Recognition of a DUF3553 domain-containing protein by an antibody Fv

The starting design is an antibody Fv whose heavy chain (HC) and light chain (LC) sit across loops and strands of a DUF3553 domain-containing protein from a Deltaproteobacteria bacterium. All structures and outcomes here are computed, and none has been checked by experiment.

Target sequence: MKRRPSGTWAPLPPPRYQAWEEASRGADLSQPLPYRPGDSYQVGQVIEHPRFGVGIVQGRKGHVLYVVFPDDTRRLVTGREK

Starting design: VH: EVQLVQSGPELKKPGASVKVSCKASGYTFTRYSINWVRQAPGQGLEWMGWIYARTGSTTYADDFKGRFVFSLDTSVSTAYLQISSLKAEDTAVYYCERFKAENNWGQGTLVTVSS VL: DIQVTQSPSSLSASVGDRVTITCITSTDDFSKINWYQQKPGKVPKLLISGTTNLRPGVPSRFSGSGSGTDFTLTISSLQPEDVATYYCLQDGPEILTFGQGTKVEIK

The predicted pose of the binder on its target:
């Protein structure tokens, strides 16, 4: 829901994503899925990026995947849903 | 305390090879990538590529595909840069770097290539 | 083919001046921007990470801003010890690209 006065455009607030400590609590980090830009992923999946290491999918909007890593949160390219 | 300690300076002739080492300490080596950065005398910084310490996966910048090879020895938390068929234009300082919240650069290794 | 263009390539300013250095990327590839300071004979020093995050021990006169493809490093009040070359780095998910650098001098 937008909270701004009429006549001004503002982006919606970003989705509230978990920090690494919260997201990794209870997660099984031992068998991450390989991250590939053409693949699709679901929230909660554990992936391994070839540079950033093991991360946890937090959300998806279009072709943008939101992934939390131990000390960074990144937007990554993702494939189309089928 | 995170440290990246590089091997000492090298003086080489054209056509030779060189292997620069970068020993890491103070963090879990296999959780991060090591980046290599070149700086020729009086010039800017150039990113050469990275190697992911857990898997050995590499990416090279376009200008560094060929004679430049990254490798690892995870048993001693060490990354390597090997340059073959050295040319005079390879004369530069070569840095290793972790590119994370604690920006940790090695001290640099001067490689000089002269006939 | 990713390019990162810094401007200006050099500048000369007086102590106390506000200095602005810009970094334009050729694509928005979901990168974060780091800013580095390098003094002659020294290793580069990280000033700003993640576009806006001032690193511990860096004076508060340094700040970073921007989004998309347009990014800025600002020195609110230039000091003599700020004489250096400054680099932006586009820290992308697959590749990283340095800007060409901006040499800052005191006039």
């Amino acid at each position: 829901m937008k909270r701004r006065p009429s006549g001004t455009w503002a982006p919606l607030p970003p989705p509230r994503y978990q920090a690494w400590e919260e997201a990794s609590r209870g997660a099984d980090l031992s068998q991450p899925l390989p991250y590939r830009p053409g693949d699709s992923y679901q929230v909660g999946q554990v992936i391994e990026h070839p540079r950033f290491g093991v991360g946890i999918v937090q959300g998806r909007k279009g072709h943008v995947l939101y992934v939390v890593f131990p000390d960074d949160t990144r937007r990554l390219v993702t494939g189309r849903e089928k | 305390e995170v440290q990246l300690v590089q091997s000492g300076p090298e003086l080489k002739k054209p056509g030779a090879s060189v292997k620069v080492s970068c020993k890491a300490s103070g963090y879990t080596f296999t959780r991060y990538s090591i980046n290599w950065v070149r700086q020729a005398p009086g010039q800017g910084l150039e990113w050469m590529g990275w190697i992911y310490a857990r898997t050995g996966s590499t990416t090279y910048a376009d200008d560094f595909k060929g004679r430049f090879v990254f490798s690892l020895d995870t048993s001693v938390s060490t990354a390597y840069l090997q340059i073959s068929s050295l040319k005079a234009e390879d004369t530069a300082v070569y840095y290793c770097e972790r590119f994370k919240a604690e920006n940790n650069w090695g001290q640099g290794t001067l490689v000089t290539v002269s006939s | 083919d990713i390019q990162v263009t810094q401007s200006p390539s050099s500048l000369s300013a007086s102590v106390g001046d506000r200095v602005t250095i810009t970094c334009i990327t050729s694509t928005d590839d979901f990168s974060k921007i780091n800013w580095y300071q390098q003094k002659p004979g020294k290793v580069p020093k990280l000033l700003i990470s993640g576009t806006t995050n001032l690193r511990p021990g860096v004076p508060s006169r340094f700040s970073g801003s921007g989004s998309g493809t347009d990014f800025t490093l600002t020195i609110s009040s230039l000091q003599p010890e700020d004489v250096a070359t400054y680099y932006c780095l586009q820290d992308g998910p697959e590749i990283l690209t340095f800007g060409q650098g901006t040499k800052v001098e005191i006039k």

Numbering is sequential along each chain and follows no antibody scheme. Binder residues carry HC or LC, and unprefixed residues belong to the target.

The heavy chain covers the target from Glu48 to Gly53. HC Trp50 and HC Tyr52 lie against Pro50, while HC Arg54 pairs with Glu48 and, farther along, HC Lys100 pairs with Asp71. LC Phe30 rests on the strand residues Val64, Arg75, Leu76 and Val77. LC Lys32 forms a salt bridge with Asp72, and LC Asp91 engages both Arg51 and Arg74.

1. With tryptophan in place of HC Tyr52 and proline in place of HC Phe99, the Fv is predicted to bind better. The tyrosine hydrogen-bonds to Glu48; the larger indole gives up that bond but spreads over Pro34, Glu48, His49 and Pro50. In CDR-H3, proline presses against Arg51, which phenylalanine only grazes. The pose shifts, bringing HC Tyr32 onto Arg51 and moving the hydrogen bonding of HC Ser33 to the Pro50 backbone. A closer fit around this loop probably explains the gain, though neither edit is isolated. Both enter the working design.

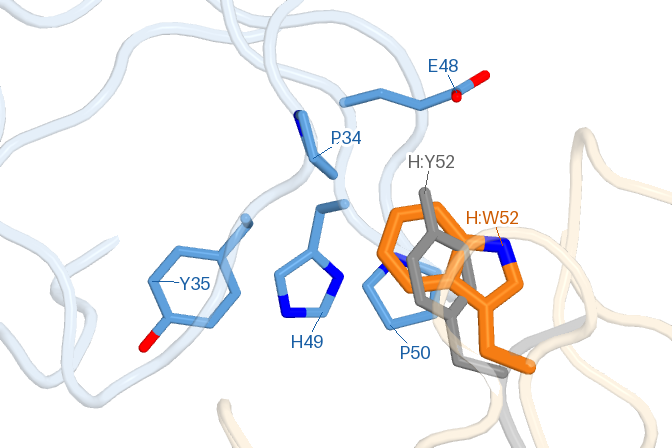
Tryptophan (orange) in place of HC Tyr52 (gray, old binder laid onto the new pose), with target Pro34, Glu48, His49 and Pro50 in blue. Here and below, any dashes link polar atoms that lie close in one sampled model; the text goes by what most predictions agree on, which may be fewer bonds.

2. Leucine in place of LC Asp28 and alanine in place of LC Glu94 make predicted affinity decrease sharply. In the working design, the CDR-L1 aspartate lies at the edge of Arg75 and the CDR-L3 glutamate pairs with Arg80. The variant cannot be placed reliably on the target, so its contacts are unknown. Removing both acids may leave the light chain poorly matched to this arginine-rich surface.

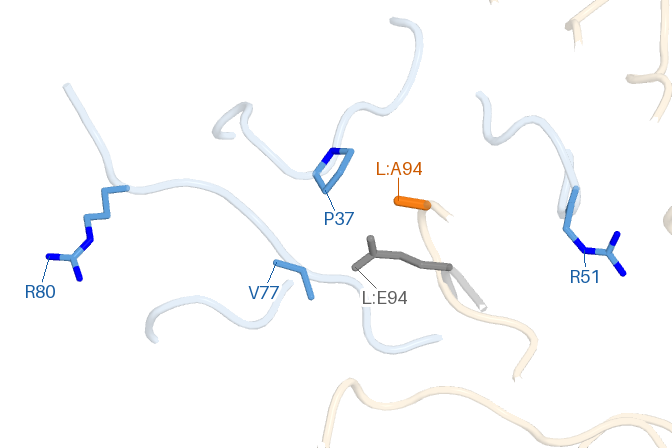
Alanine in place of LC Glu94, with target Pro37, Arg51, Val77 and Arg80.

3. A variant with methionine in place of HC Arg31 and leucine in place of LC Phe30 is predicted to bind worse. Arginine and methionine both only brush Glu48, although methionine offers it no opposite charge. The leucine keeps the phenylalanine's contact with Arg75 and adds Val64. Elsewhere HC Tyr32 leaves Arg51, while HC Lys100 gains a hydrogen bond to the Phe52 backbone. These mixed changes do not clearly explain the decline, and the pair is not kept.

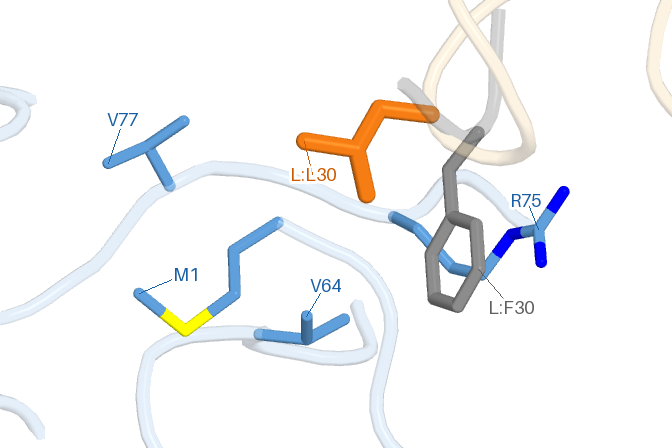
Leucine in place of LC Phe30, with target Val64, Arg75 and Val77.

4. Predicted affinity decreases with tyrosine in place of HC Trp52 and serine in place of HC Ala101. Neither residue at HC position 101 makes lasting contact with the target. The tyrosine recovers its hydrogen bond to Glu48 but loses Pro34 and His49, and the shifted pose breaks the hydrogen bonds between HC Ser33 and Pro50. The smaller ring is therefore the likelier cause.

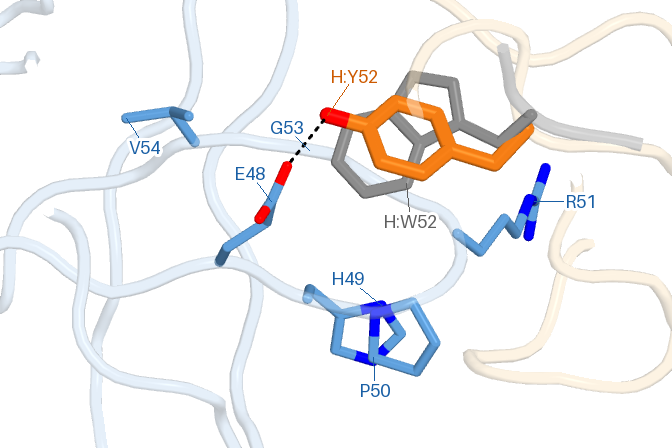
Tyrosine in place of HC Trp52, with target Glu48, His49, Pro50 and Gly53.

5. Tyrosine in place of HC Trp52, now with serine in place of HC Glu102, is also predicted to bind worse. HC position 102 has no steady partner before or after. The pose again shifts, parting HC Ser33 from the Pro50 backbone and HC Tyr32 from Arg51. The same losses alongside different companion edits suggest that tryptophan helps to seat the neighbouring CDR-H1 loop.

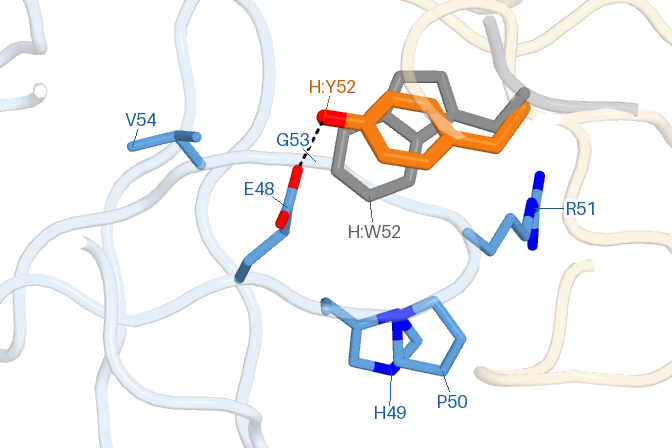
Tyrosine in place of HC Trp52, with target Glu48, Pro50, Arg51 and Val54.

6. Glutamine in place of both HC Arg31 and LC Pro93 leaves predicted affinity about the same. The heavy-chain glutamine skims Glu48, His49 and Pro50 much as arginine does. The light-chain glutamine trades a backbone hydrogen bond to His49 for bonds to the backbone of Arg75 and Val77, and stays against Leu76. HC Trp50 loses Pro50 and LC Glu94 loses its bridge to Arg80, so gains and losses may cancel. The working design is unchanged.

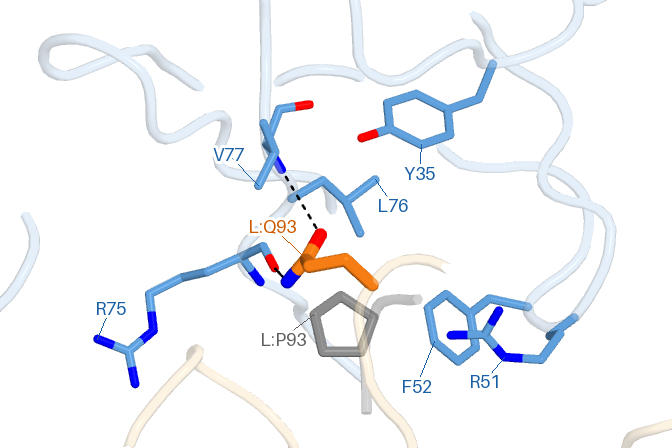
Glutamine in place of LC Pro93, with target Phe52, Arg75, Leu76 and Val77.

7. With tyrosine in place of HC Arg31 and threonine in place of LC Leu96, the Fv is predicted to bind far worse. No dependable pose emerges. In the working design the leucine lies against Arg51, and a shorter, polar threonine may fail to support that side chain. A bulky ring at HC position 31 could also contribute.

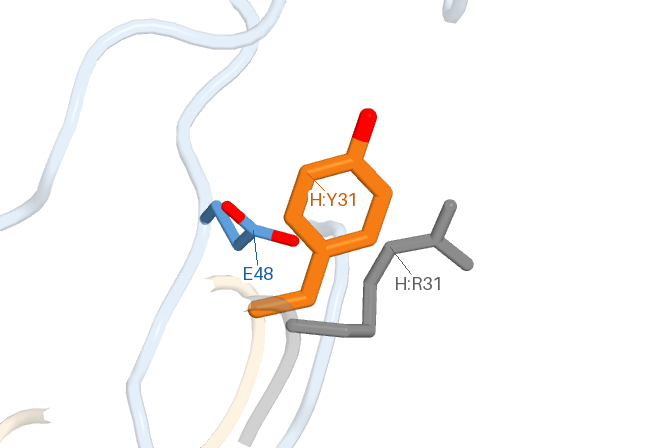
Tyrosine in place of HC Arg31, laid onto the earlier pose near target Glu48.

8. Serine in place of HC Lys100, together with asparagine in place of LC Ser31, decreases predicted affinity. Lysine lays its long aliphatic stem on Phe52 and pairs its charged tip with Asp71. Serine does neither and merely grazes Arg51. LC position 31 stays marginal with either residue, so the missing lysine is the more plausible cause.

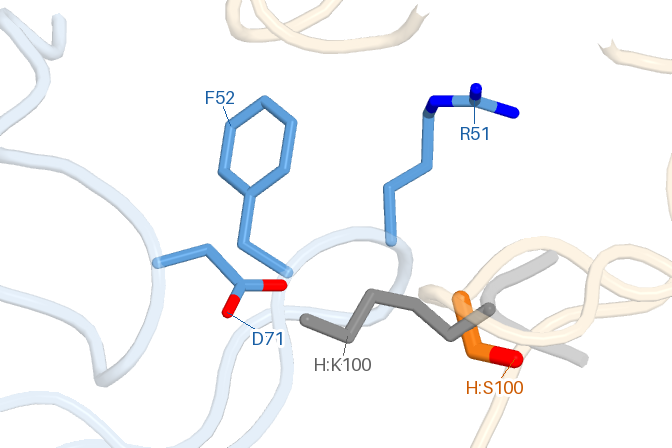
Serine in place of HC Lys100, with target Arg51, Phe52 and Asp71.

9. The variant carrying glutamate in place of HC Lys100 and glutamine in place of LC Phe30 is predicted to bind worse. The reversed charge finds a salt bridge with Arg51 but abandons Phe52 and Asp71. Where phenylalanine rests on Arg75, the polar glutamine makes only glancing contact with Pro14, Tyr66 and Arg75. HC Ser33 and HC Arg54 also lose hydrogen bonds to the target backbone. The new bridge, with fresh contacts at Arg36 and Pro37, apparently cannot compensate.

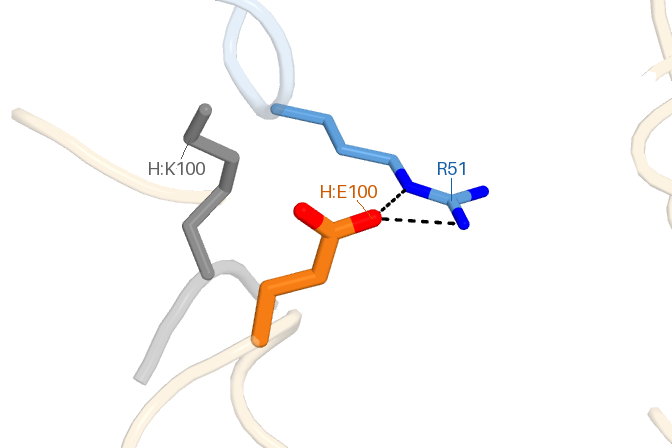
Glutamate in place of HC Lys100, with target Arg51.

10. Tyrosine in place of HC Arg54 and tryptophan in place of LC Asp91 bring a large decrease in predicted affinity. The binder's arginine ties CDR-H2 to Glu48, Pro34 and the Pro32 backbone, while its aspartate bridges Arg51 and Arg74. Neutral aromatic rings cannot reproduce these ion pairs, and the variant has no trustworthy pose. Either loss could be responsible.

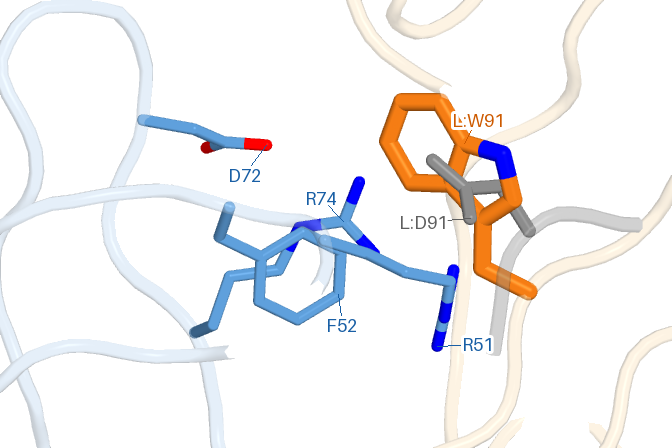
Tryptophan in place of LC Asp91, laid onto the earlier pose with target Arg51, Phe52, Asp72 and Arg74.

11. Given alanine in place of HC Lys100 and isoleucine in place of LC Asp91, the Fv is predicted to bind much worse. Its placement becomes uncertain. The edits remove the charged partners of Asp71, Arg51 and Arg74 at once, which probably loosens the hold of both CDR3 loops.

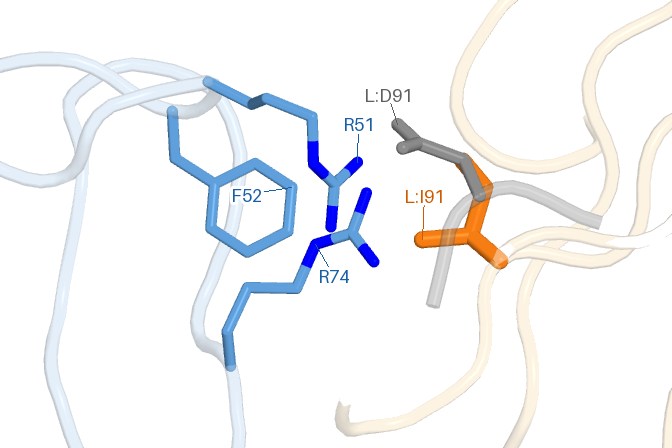
Isoleucine in place of LC Asp91, laid onto the earlier pose with target Arg51, Phe52 and Arg74.

12. When leucine stands in place of both HC Arg31 and LC Asp91, predicted affinity decreases steeply. Again there is no reliable pose. HC Arg31 touches the target only lightly, so suspicion falls mainly on the loss of the aspartate. Leucine has a similar branched shape but no charge, which suggests that Arg51 and Arg74 need a counterion here.

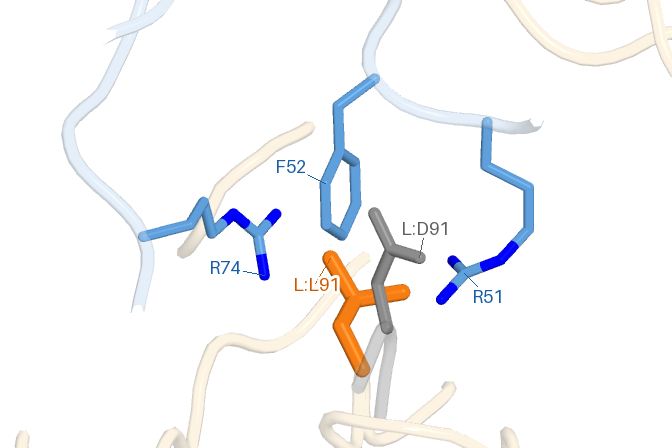
Leucine in place of LC Asp91, laid onto the earlier pose with target Arg51, Phe52 and Arg74.

13. Isoleucine in place of HC Ser33 and valine in place of LC Asp91 give a variant predicted to bind far worse. It too cannot be positioned with confidence. Isoleucine adds bulk and removes the hydroxyl that bonds to the Pro50 backbone, while valine removes the charge facing Arg51 and Arg74. Every hydrophobic replacement of LC Asp91 fares alike, pointing to that charge, although each comes with another edit.

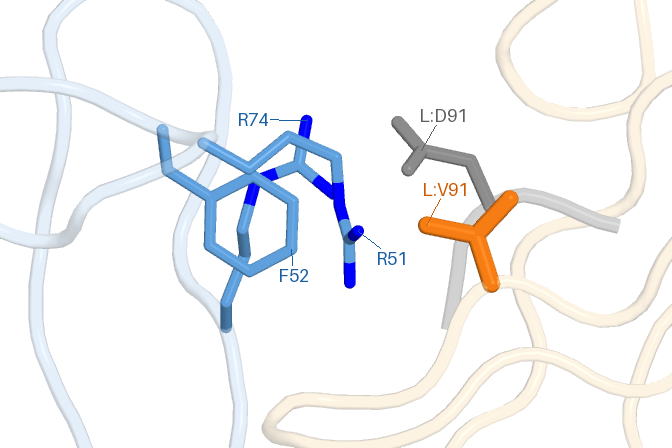
Valine in place of LC Asp91, with target Arg51, Phe52 and Arg74.

14. With leucine in place of LC Phe30 and alanine in place of LC Ser31, predicted affinity increases. Phenylalanine rests on Arg75 alone, whereas leucine reaches Val64, Arg75 and Leu76, perhaps because a branched side chain fits these strands more closely than a flat ring. The alanine stays peripheral, and LC Lys32 gains a hydrogen bond to the Thr73 backbone. The same leucine accompanies a decline in variant 3, so its companion edit evidently matters. Both edits join the working design.

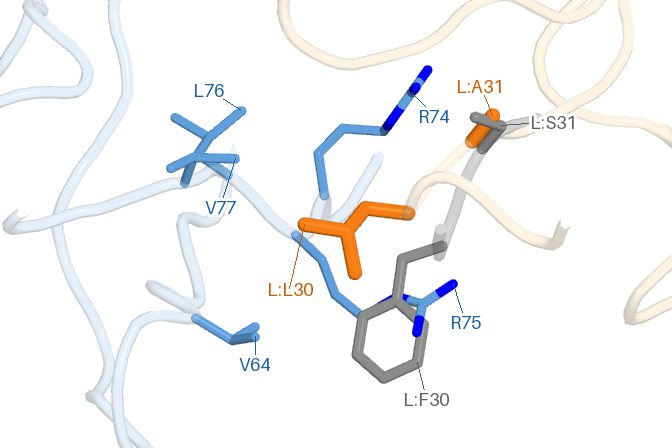
Leucine in place of LC Phe30 and alanine in place of LC Ser31, with target Val64, Arg74, Arg75 and Leu76.

15. Phenylalanine in place of HC Tyr32 and aspartate in place of HC Pro99 greatly decrease predicted affinity. Both original residues lie against Arg51, and the tyrosine also covers Gly53. An acid might seem a natural partner for Arg51, yet no convincing pose results. Losing proline's backbone constraint or tyrosine's hydroxyl may disturb the fit around this loop.

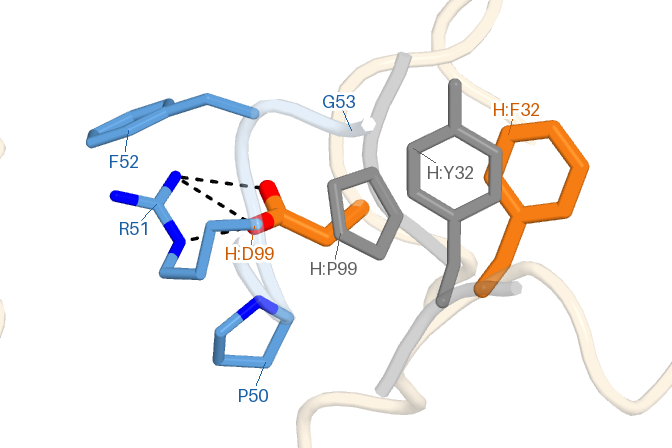
Aspartate in place of HC Pro99 and phenylalanine in place of HC Tyr32, with target Pro50, Arg51, Phe52 and Gly53.

16. An Fv with arginine in place of HC Ser33 and leucine in place of HC Pro99 is predicted to bind much worse. The serine hydrogen-bonds to Pro50 and the proline abuts Arg51, whereas the variant's contacts cannot be established. Larger side chains probably crowd this close approach, and arginine would also bring a like charge near Arg51.

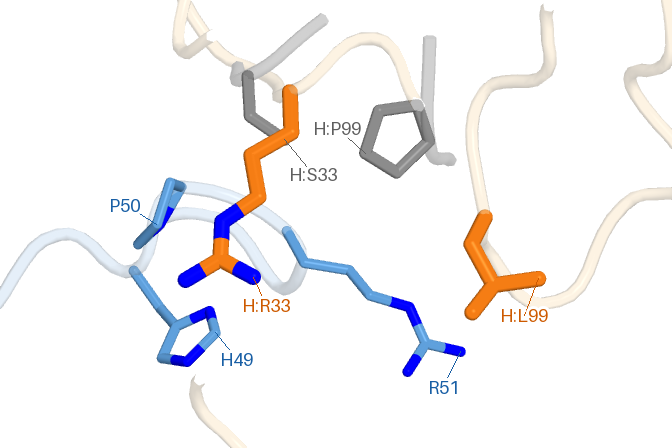
Arginine in place of HC Ser33 and leucine in place of HC Pro99, with target His49, Pro50 and Arg51.

17. Combining phenylalanine in place of HC Tyr32 with tyrosine in place of HC Trp52 makes predicted affinity decrease sharply. The pose shifts, and the ring at HC position 32 moves from Arg51 and Gly53 to Pro70 and Asp71. HC Tyr52 bonds to Glu48 but misses Pro34 and His49. HC Ser33 loses its bonds to Pro50, and HC Arg31 loses the salt bridge to Glu48 that it makes in the working design, although HC Arg98 gains one to Asp71. The drop exceeds those of variants 4 and 5, hinting that the phenylalanine adds its own cost.

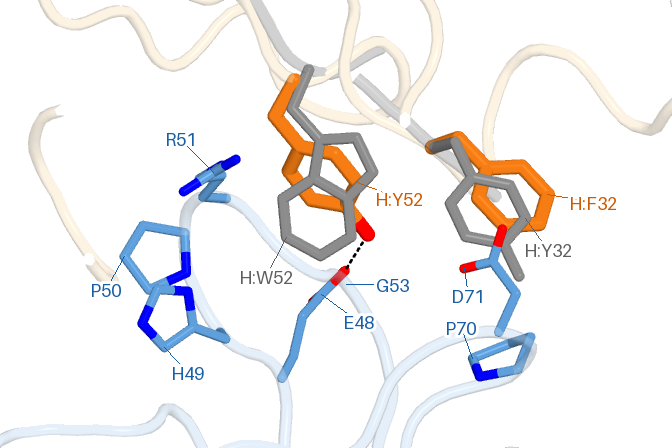
Tyrosine in place of HC Trp52 and phenylalanine in place of HC Tyr32, with target Glu48, Pro50, Arg51, Pro70 and Asp71.

The best design overall is variant 14, which carries HC Trp52, HC Pro99, LC Leu30 and LC Ala31 and is predicted to bind far better than the starting design.

Final design: VH: EVQLVQSGPELKKPGASVKVSCKASGYTFTRYSINWVRQAPGQGLEWMGWIWARTGSTTYADDFKGRFVFSLDTSVSTAYLQISSLKAEDTAVYYCERPKAENNWGQGTLVTVSS VL: DIQVTQSPSSLSASVGDRVTITCITSTDDLAKINWYQQKPGKVPKLLISGTTNLRPGVPSRFSGSGSGTDFTLTISSLQPEDVATYYCLQDGPEILTFGQGTKVEIK

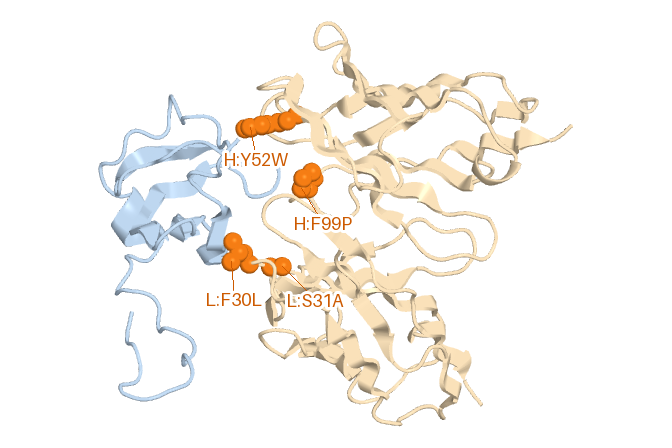
The final complex, with the target in pale blue, the binder in pale orange and the side chains that differ from the start as orange spheres.

The predictions favor a binder that fits closely around the target's Pro50 and Arg51 and matches the surrounding charges. The preferred fit uses a broad indole at HC Trp52, a small hydrogen-bonding side chain at HC Ser33, and HC Tyr32, HC Pro99 and LC Leu96 enclosing Arg51. On the strands, the favored pair is an aliphatic LC Leu30 beside a small LC Ala31.

Among the charges, the predictions most consistently favor LC Asp91, facing Arg51 and Arg74. The acids LC Asp28 and LC Glu94 meet Arg75 and Arg80, while long basic side chains serve the target's acids: HC Lys100 at Asp71, LC Lys32 at Asp72, and HC Arg31 and HC Arg54 at Glu48. Because the edits come in pairs, these individual roles remain inferences. The predictions argue against hydrophobic residues at LC position 91, a short or acidic residue at HC position 100, tyrosine at HC position 52, and added bulk at HC positions 33 and 99.